Student: How does a binder cover a hydrophobic patch bordered by arginines? That is the problem at this site on a Rap1a/Tai family immunity protein from Stenotrophomonas maltophilia.

The target is: MSSARASAYIQGVADASHGQWCGQGRILPHELVDHVSSHLRQLPRERLQQGASSLVAEALRTAFPCGGGASRGGSAEPGKDE

The starting minibinder is: MEELLKNPEVRKIAQEVVEKYPHSSPEVEKAAFVKAVRNHPSLSPKEREEYAKEAEEFSGDEWIIFIILASN

The predicted pose of the binder on its target:
């Protein structure tokens, strides 16, 4: 089951990234997958060469922000090891 | 990677490999995928070579991203 494999990976990253995104407990697993997939499809091919865990975490932060963002009008903050 | 994702035969191969090797490393899954692509009768000889070479160059992270995108 392809969705089960992708969902398990994404949920693992979501758990490891607690505090970086919001909506835990309110967002269904298939919604996580849909948003992550949509985010990855929008990225240029150069970005897809970055770490998979980092890209999934970025997708979650973008789709489910916690408010009071860490940066404005610039690049995403570097320096997180995921 | 996008060329592979546009081909429904290739997406089907990826899904079958992941199902067959559920506890394998990304490298094992990728190797199985490359072999399946090179031997798939529905792909032209040109497609088989091009897709296999591209997939061989996937890093472990690129393979995981490919699986995520191929599942949707």
């Amino acid at each position: 089951m392809s969705s089960a494999r992708a969902s398990a990976y994404i949920q693992g990253v979501a758990d490891a990234s607690h505090g970086q995104w919001c909506g835990q407990g309110r967002i269904l697993p298939h919604e996580l997958v849909d948003h992550v997939s949509s985010h990855l499809r929008q990225l240029p091919r150069e970005r897809l060469q970055q770490g998979a865990s980092s890209l999934v975490a970025e997708a979650l932060r973008t789709a489910f922000p916690c408010g009071g963002g860490a940066s404005r009008g610039g690049s995403a903050e570097p320096g997180k090891d995921e | 990677m996008e060329e592979l994702l546009k081909n429904p035969e290739v997406r089907k191969i990826a899904q079958e490999v992941v199902e067959k090797y559920p506890h394998s490393s990304p490298e094992v899954e990728k190797a199985a995928f490359v072999k399946a692509v090179r031997n798939h009768p529905s792909l032209s000889p040109k497609e088989r070579e091009e897709y296999a070479k591209e997939a061989e160059e996937f890093s472990g992270d690129e393979w995981i991203i490919f699986i995520i995108l191929a599942s949707n």

Tutor: It sets Ile64, Ile65, Ile68 and Leu69, on its fifth helix, against the target's Tyr9, Ile10, Leu40, Leu48 and Ala52. All structures and binding effects here are computed rather than measured.

Student: What if the binder has asparagine in place of Gln15, leucine in place of both Asp61 and Ser71, and glutamate in place of Asn72?

Tutor: Predicted binding is reduced, with no reliable placement. Losing Asp61's hydrogen bond to the backbone of target Ala52 may contribute, since leucine's side chain cannot make it.

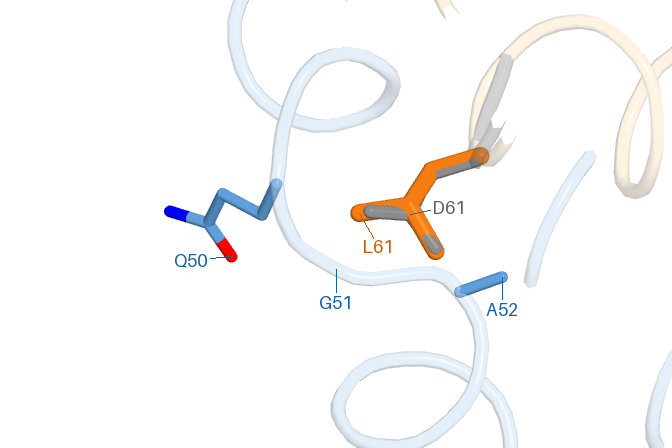
Leucine in place of Asp61, overlaid on the earlier pose near target Gln50, Gly51 and Ala52 (old side chain gray, new orange, target blue). Only one of the repeated predictions is pictured each time, with dashes for its possible hydrogen bonds; only those that persist from model to model count as bonds in the text.

Student: And arginine in place of Glu29, with histidine in place of Glu62?

Tutor: Predicted binding is weaker, and the docking is uncertain. Glu29 forms a salt bridge with target Arg5, which another arginine would probably repel.

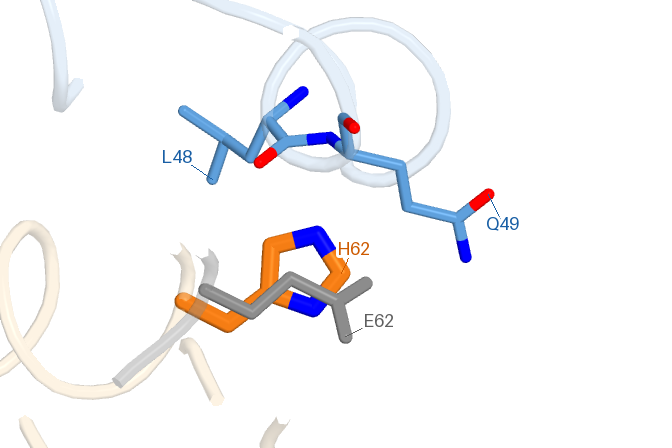
Histidine in place of Glu62, near target Leu48 and Gln49.

Student: What about phenylalanine in place of both Glu2 and Asp61, asparagine in place of Tyr21, and aspartate in place of Asn72?

Tutor: This variant is a poorer predicted binder, with no dependable pose. It removes the acids that bond to target Arg45 and Ala52, a plausible cost.

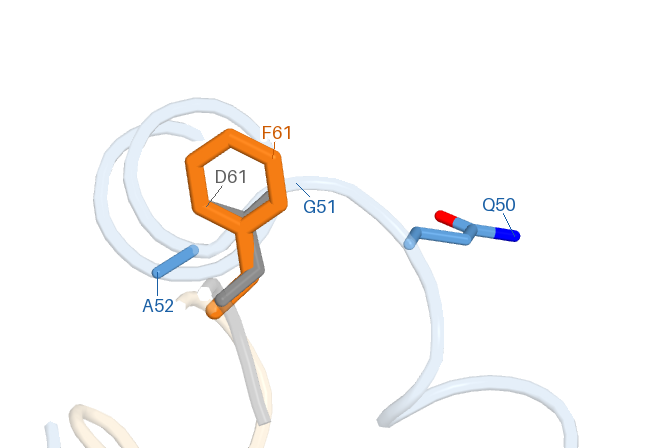
Phenylalanine in place of Asp61, near target Gly51 and Ala52.

Student: Take isoleucine in place of both Val18 and Leu69, asparagine in place of Asp61, and aspartate in place of Glu62.

Tutor: Predicted binding is essentially unchanged, so the start remains the incumbent. Asn61 bonds to the target backbone at Gln50 and Ala52, and Ile69 still meets target Leu40, but the shorter Asp62 loses target Gln49. Gains and losses may cancel.

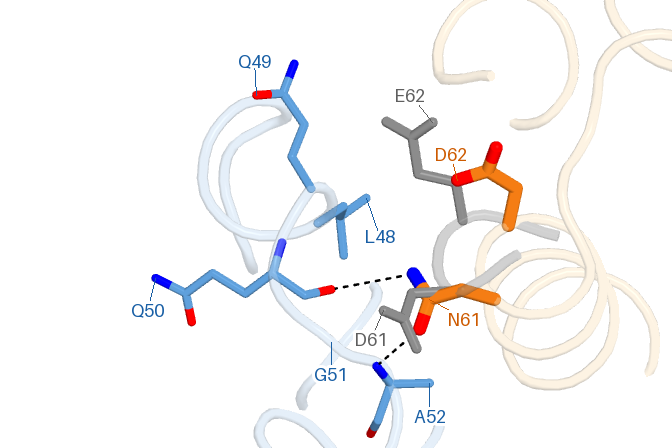
Asparagine in place of Asp61 and aspartate in place of Glu62, near target Leu48 through Ala52.

Student: How about proline in place of Ala14, arginine in place of Gln15, threonine in place of Val18, and glutamine in place of Glu62?

Tutor: Predicted binding is greatly improved, and all four mutations enter the incumbent. On the second helix, Arg15 newly reaches target Met1, position 18 shifts from target Arg5 to Ala4, and Pro14 makes no lasting contact. Gln62 hydrogen-bonds to target Gln49, where glutamate only rests against it. The binder's Ser24, Pro26 and Ile64 also engage target Arg5. No single mutation can take the credit.

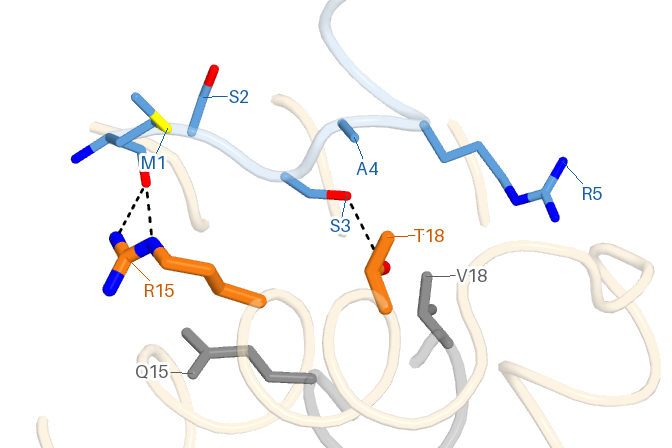
Threonine in place of Val18 and arginine in place of Gln15, near target Met1 through Arg5.

Student: What comes of phenylalanine in place of Ile65 and glutamate in place of Asn72?

Tutor: They are expected to hurt. The ring touches more of the target, adding Leu40 and Gln50, but position 72 loses its backbone hydrogen bond to target Arg41, and binder Ile64 leaves target Arg5. Those losses may outweigh the extra packing.

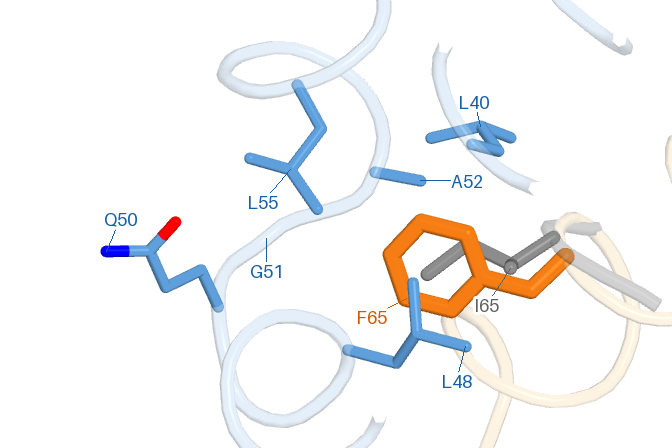
Phenylalanine in place of Ile65, among target Leu40, Leu48, Ala52 and Leu55.

Student: And glutamine in place of Arg15, with glutamate in place of Gln62?

Tutor: Predicted binding is reduced. Gln15 still meets target Met1, but Glu62 only grazes target Gln49, and binder Thr18 leaves target Ala4. At least one of the replaced residues seems to matter.

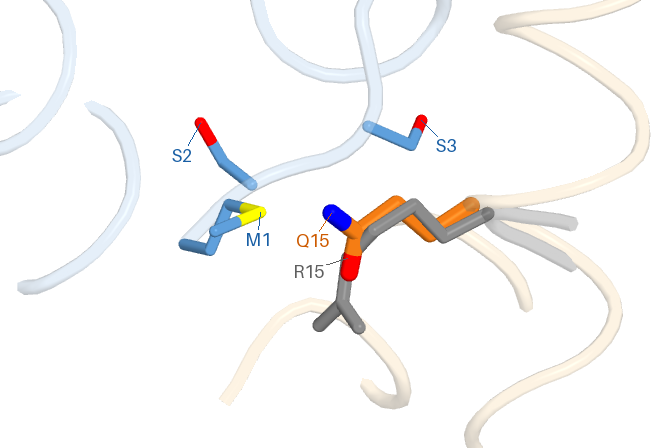
Glutamine in place of Arg15, near target Met1, Ser2 and Ser3.

Student: What about aspartate in place of both Ser71 and Asn72?

Tutor: Predicted binding is weaker, although Asp71 hydrogen-bonds to target Ser2 and Ser3, and Asp72 pairs with target Arg41. Asp72 also approaches the target's Asp34, so repulsion may offset these gains.

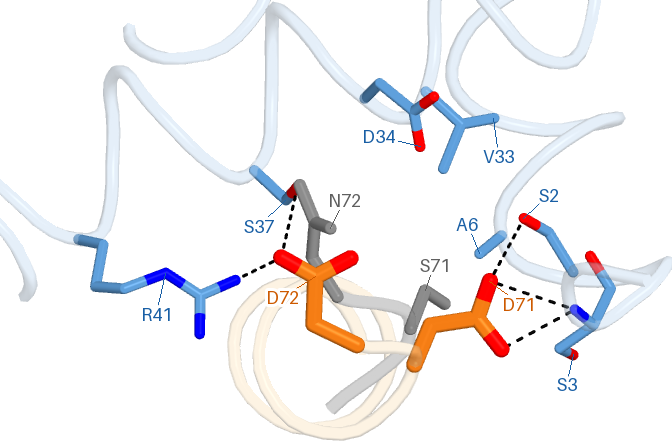
Aspartate in place of Ser71 and Asn72, near target Ser2, Ser3, Asp34 and Arg41.

Student: Consider methionine in place of Arg11, glutamate in place of Gln62, leucine in place of Ile64, and alanine in place of Ile65.

Tutor: That is a far poorer predicted binder. Leu64 keeps isoleucine's partners, but Ala65 seems too small to cover the target's Leu48, Ala52 and Leu55. Hydrogen bonds to target Gln49 and Ala52 also disappear. Removing Arg11's charge from beside target Arg41 does not compensate.

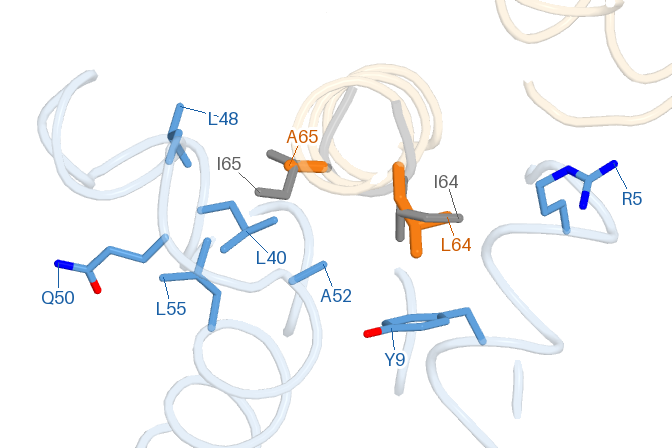
Leucine in place of Ile64 and alanine in place of Ile65, near target Tyr9, Leu48, Ala52 and Leu55.

Student: What of alanine in place of Glu29 and histidine in place of Gln62?

Tutor: The pair is expected to hurt. The salt bridge to target Arg5 and the hydrogen bond to target Gln49 both go. New hydrogen bonds to Arg5 from binder Thr18, Tyr21 and Ser24 apparently fall short.

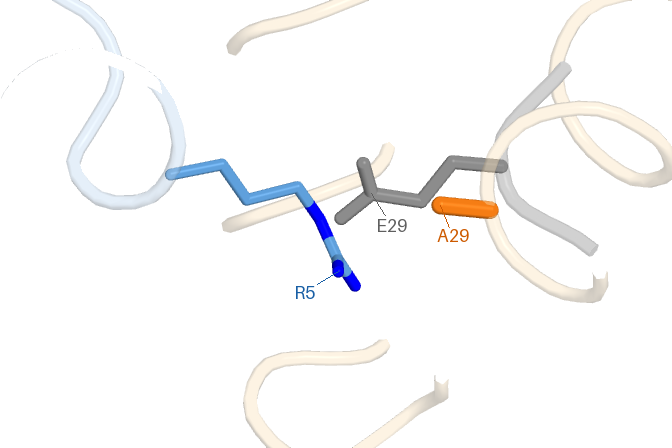
Alanine in place of Glu29, beside target Arg5.

Student: And glutamine in place of Glu29, with aspartate in place of Asn72?

Tutor: Predicted binding is reduced. Asp72 gains a salt bridge to target Arg41, while neutral Gln29 gives up the one to target Arg5, suggesting that the two are not interchangeable.

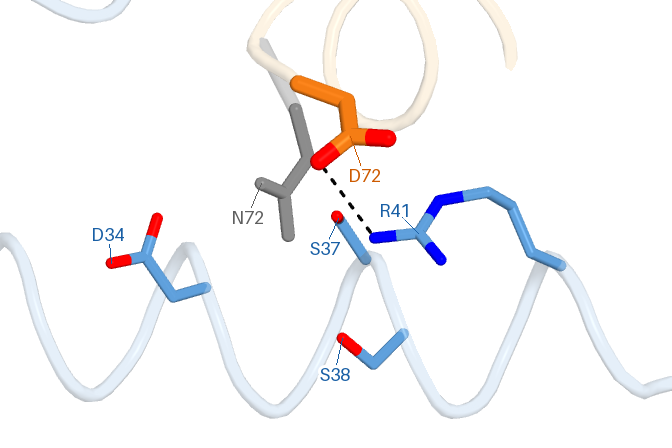
Aspartate in place of Asn72, near target Asp34, Ser37 and Arg41.

Student: Suppose phenylalanine in place of Tyr21 accompanies glutamine in place of Glu29.

Tutor: Predicted binding is again weaker. Neither ring at position 21 holds on to the target, and Gln29 touches target Arg5 without pairing charges. Contacts with target Met1 and Ala4 also go, but the missing acid is the recurring suspect.

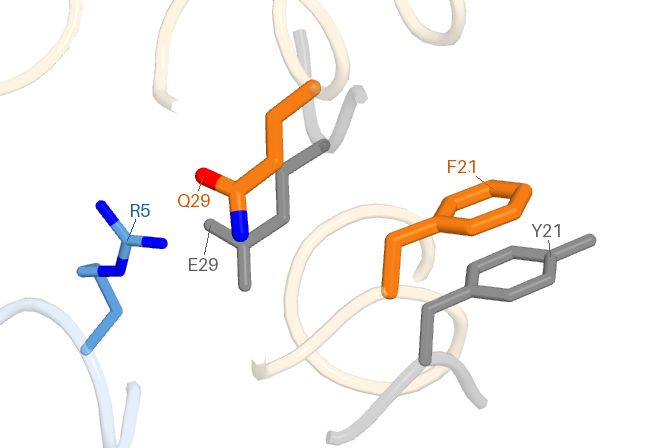
Glutamine in place of Glu29 and phenylalanine in place of Tyr21, with target Arg5.

Student: How about histidine in place of Arg15, tyrosine in place of Ser25, lysine in place of Pro26, and glutamate in place of Ile68?

Tutor: Predicted binding is sharply reduced, with no trustworthy pose. Ile68 nestles against target Ile10, Val36 and Leu40, where burying a charge is probably costly. Lys26 might also repel target Arg5.

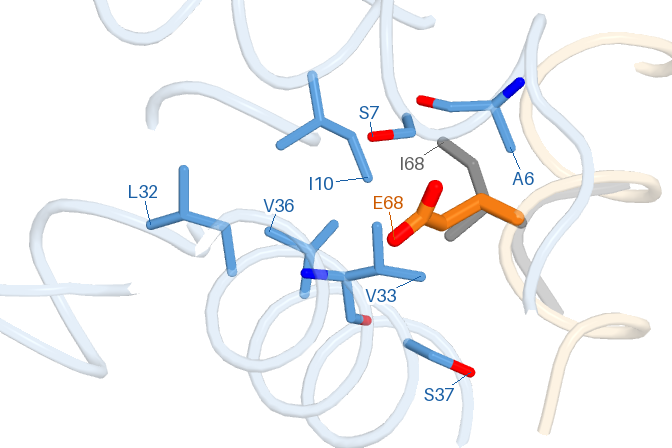
Glutamate in place of Ile68, overlaid on the earlier pose near target Ile10, Val36 and Ser37.

Student: What about glutamine in place of Arg15 and lysine in place of Ile67?

Tutor: They are expected to hurt badly. Ile67 lies against target Arg5 and Ala6, whereas lysine only brushes Arg5, perhaps repelled by it. Gln15 also loses target Met1.

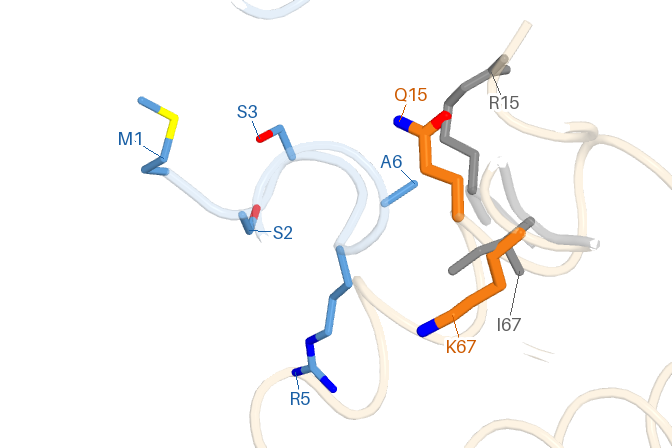
Glutamine in place of Arg15 and lysine in place of Ile67, near target Met1, Arg5 and Ala6.

Student: Take aspartate in place of Pro26, glutamate in place of Val28, lysine in place of Glu57, and tyrosine in place of Ile64.

Tutor: Predicted binding is stronger, and this variant becomes the incumbent. Asp26 stays against target Arg5, possibly adding attraction, though without a salt bridge. Tyr64 keeps target Arg5 and Tyr9 but loses Ala52, while Glu28 and Lys57 have no steady target partners. The contacts do not clearly explain the gain.

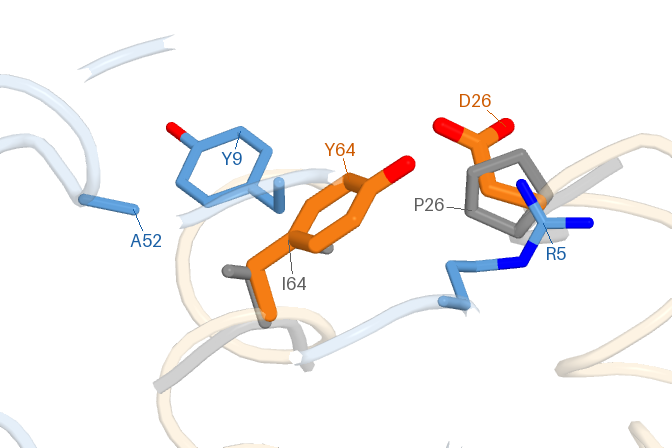
Tyrosine in place of Ile64 and aspartate in place of Pro26, near target Arg5, Tyr9 and Ala52.

Student: And leucine in place of Ala32, with aspartate in place of Asn72?

Tutor: Predicted binding is improved, and both mutations are kept. Position 72 trades a hydrogen bond to target Asp34, its partner in the incumbent, for a salt bridge to target Arg41. Position 32 stays off the target, though leucine might steady the binder's third helix. Asp72 also appears in poorer variants, so any benefit seems to depend on context.

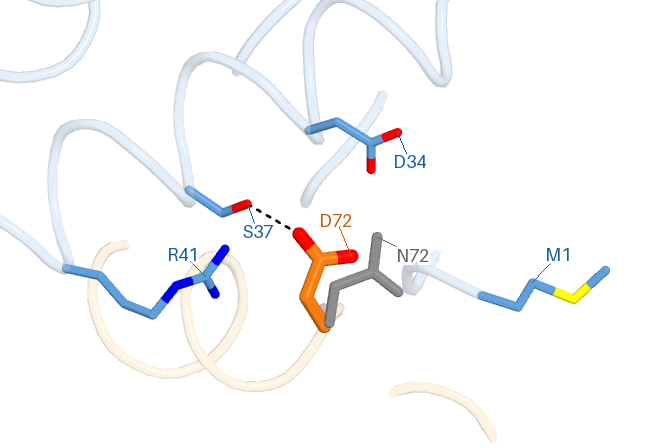
Aspartate in place of Asn72, near target Met1, Asp34, Ser37 and Arg41.

Student: Which design is best overall?

Tutor: That last variant, a far better predicted binder than the start: MEELLKNPEVRKIPREVTEKYPHSSDEEEKALFVKAVRNHPSLSPKEREEYAKEAEKFSGDQWYIFIILASD

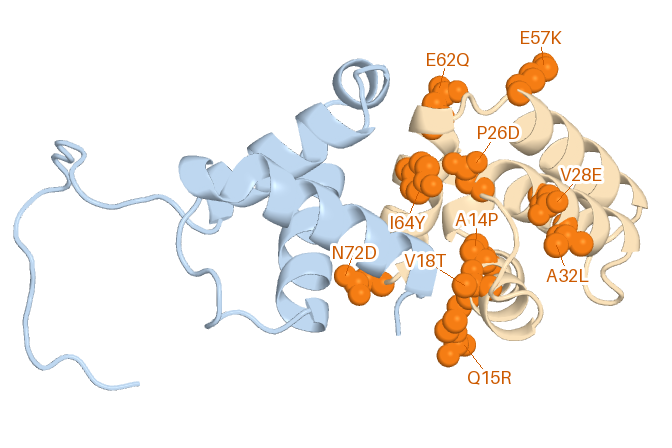
The final complex, target pale blue and binder pale orange, with side chains that differ from the start as orange spheres.

Student: So what does this target want?

Tutor: The predictions favor a hydrophobic binder face of Ile65, Ile67, Ile68 and Leu69, with room for tyrosine at 64. Around it, they favor acids facing the target's arginines: Glu29 at Arg5 most consistently, Glu2 at Arg45, and, in some settings, Asp72 at Arg41. Polar side chains at binder positions 61 and 62 bond to the target's Ala52 backbone and Gln49, while binder Arg15 and Thr18 cover the target's N-terminus.

Because the mutations come in groups, individual roles remain inferences. Still, the predictions favor keeping the acid at binder position 29, and avoiding charge at 67 or 68, a tiny side chain at 65, or a greasy one at 61.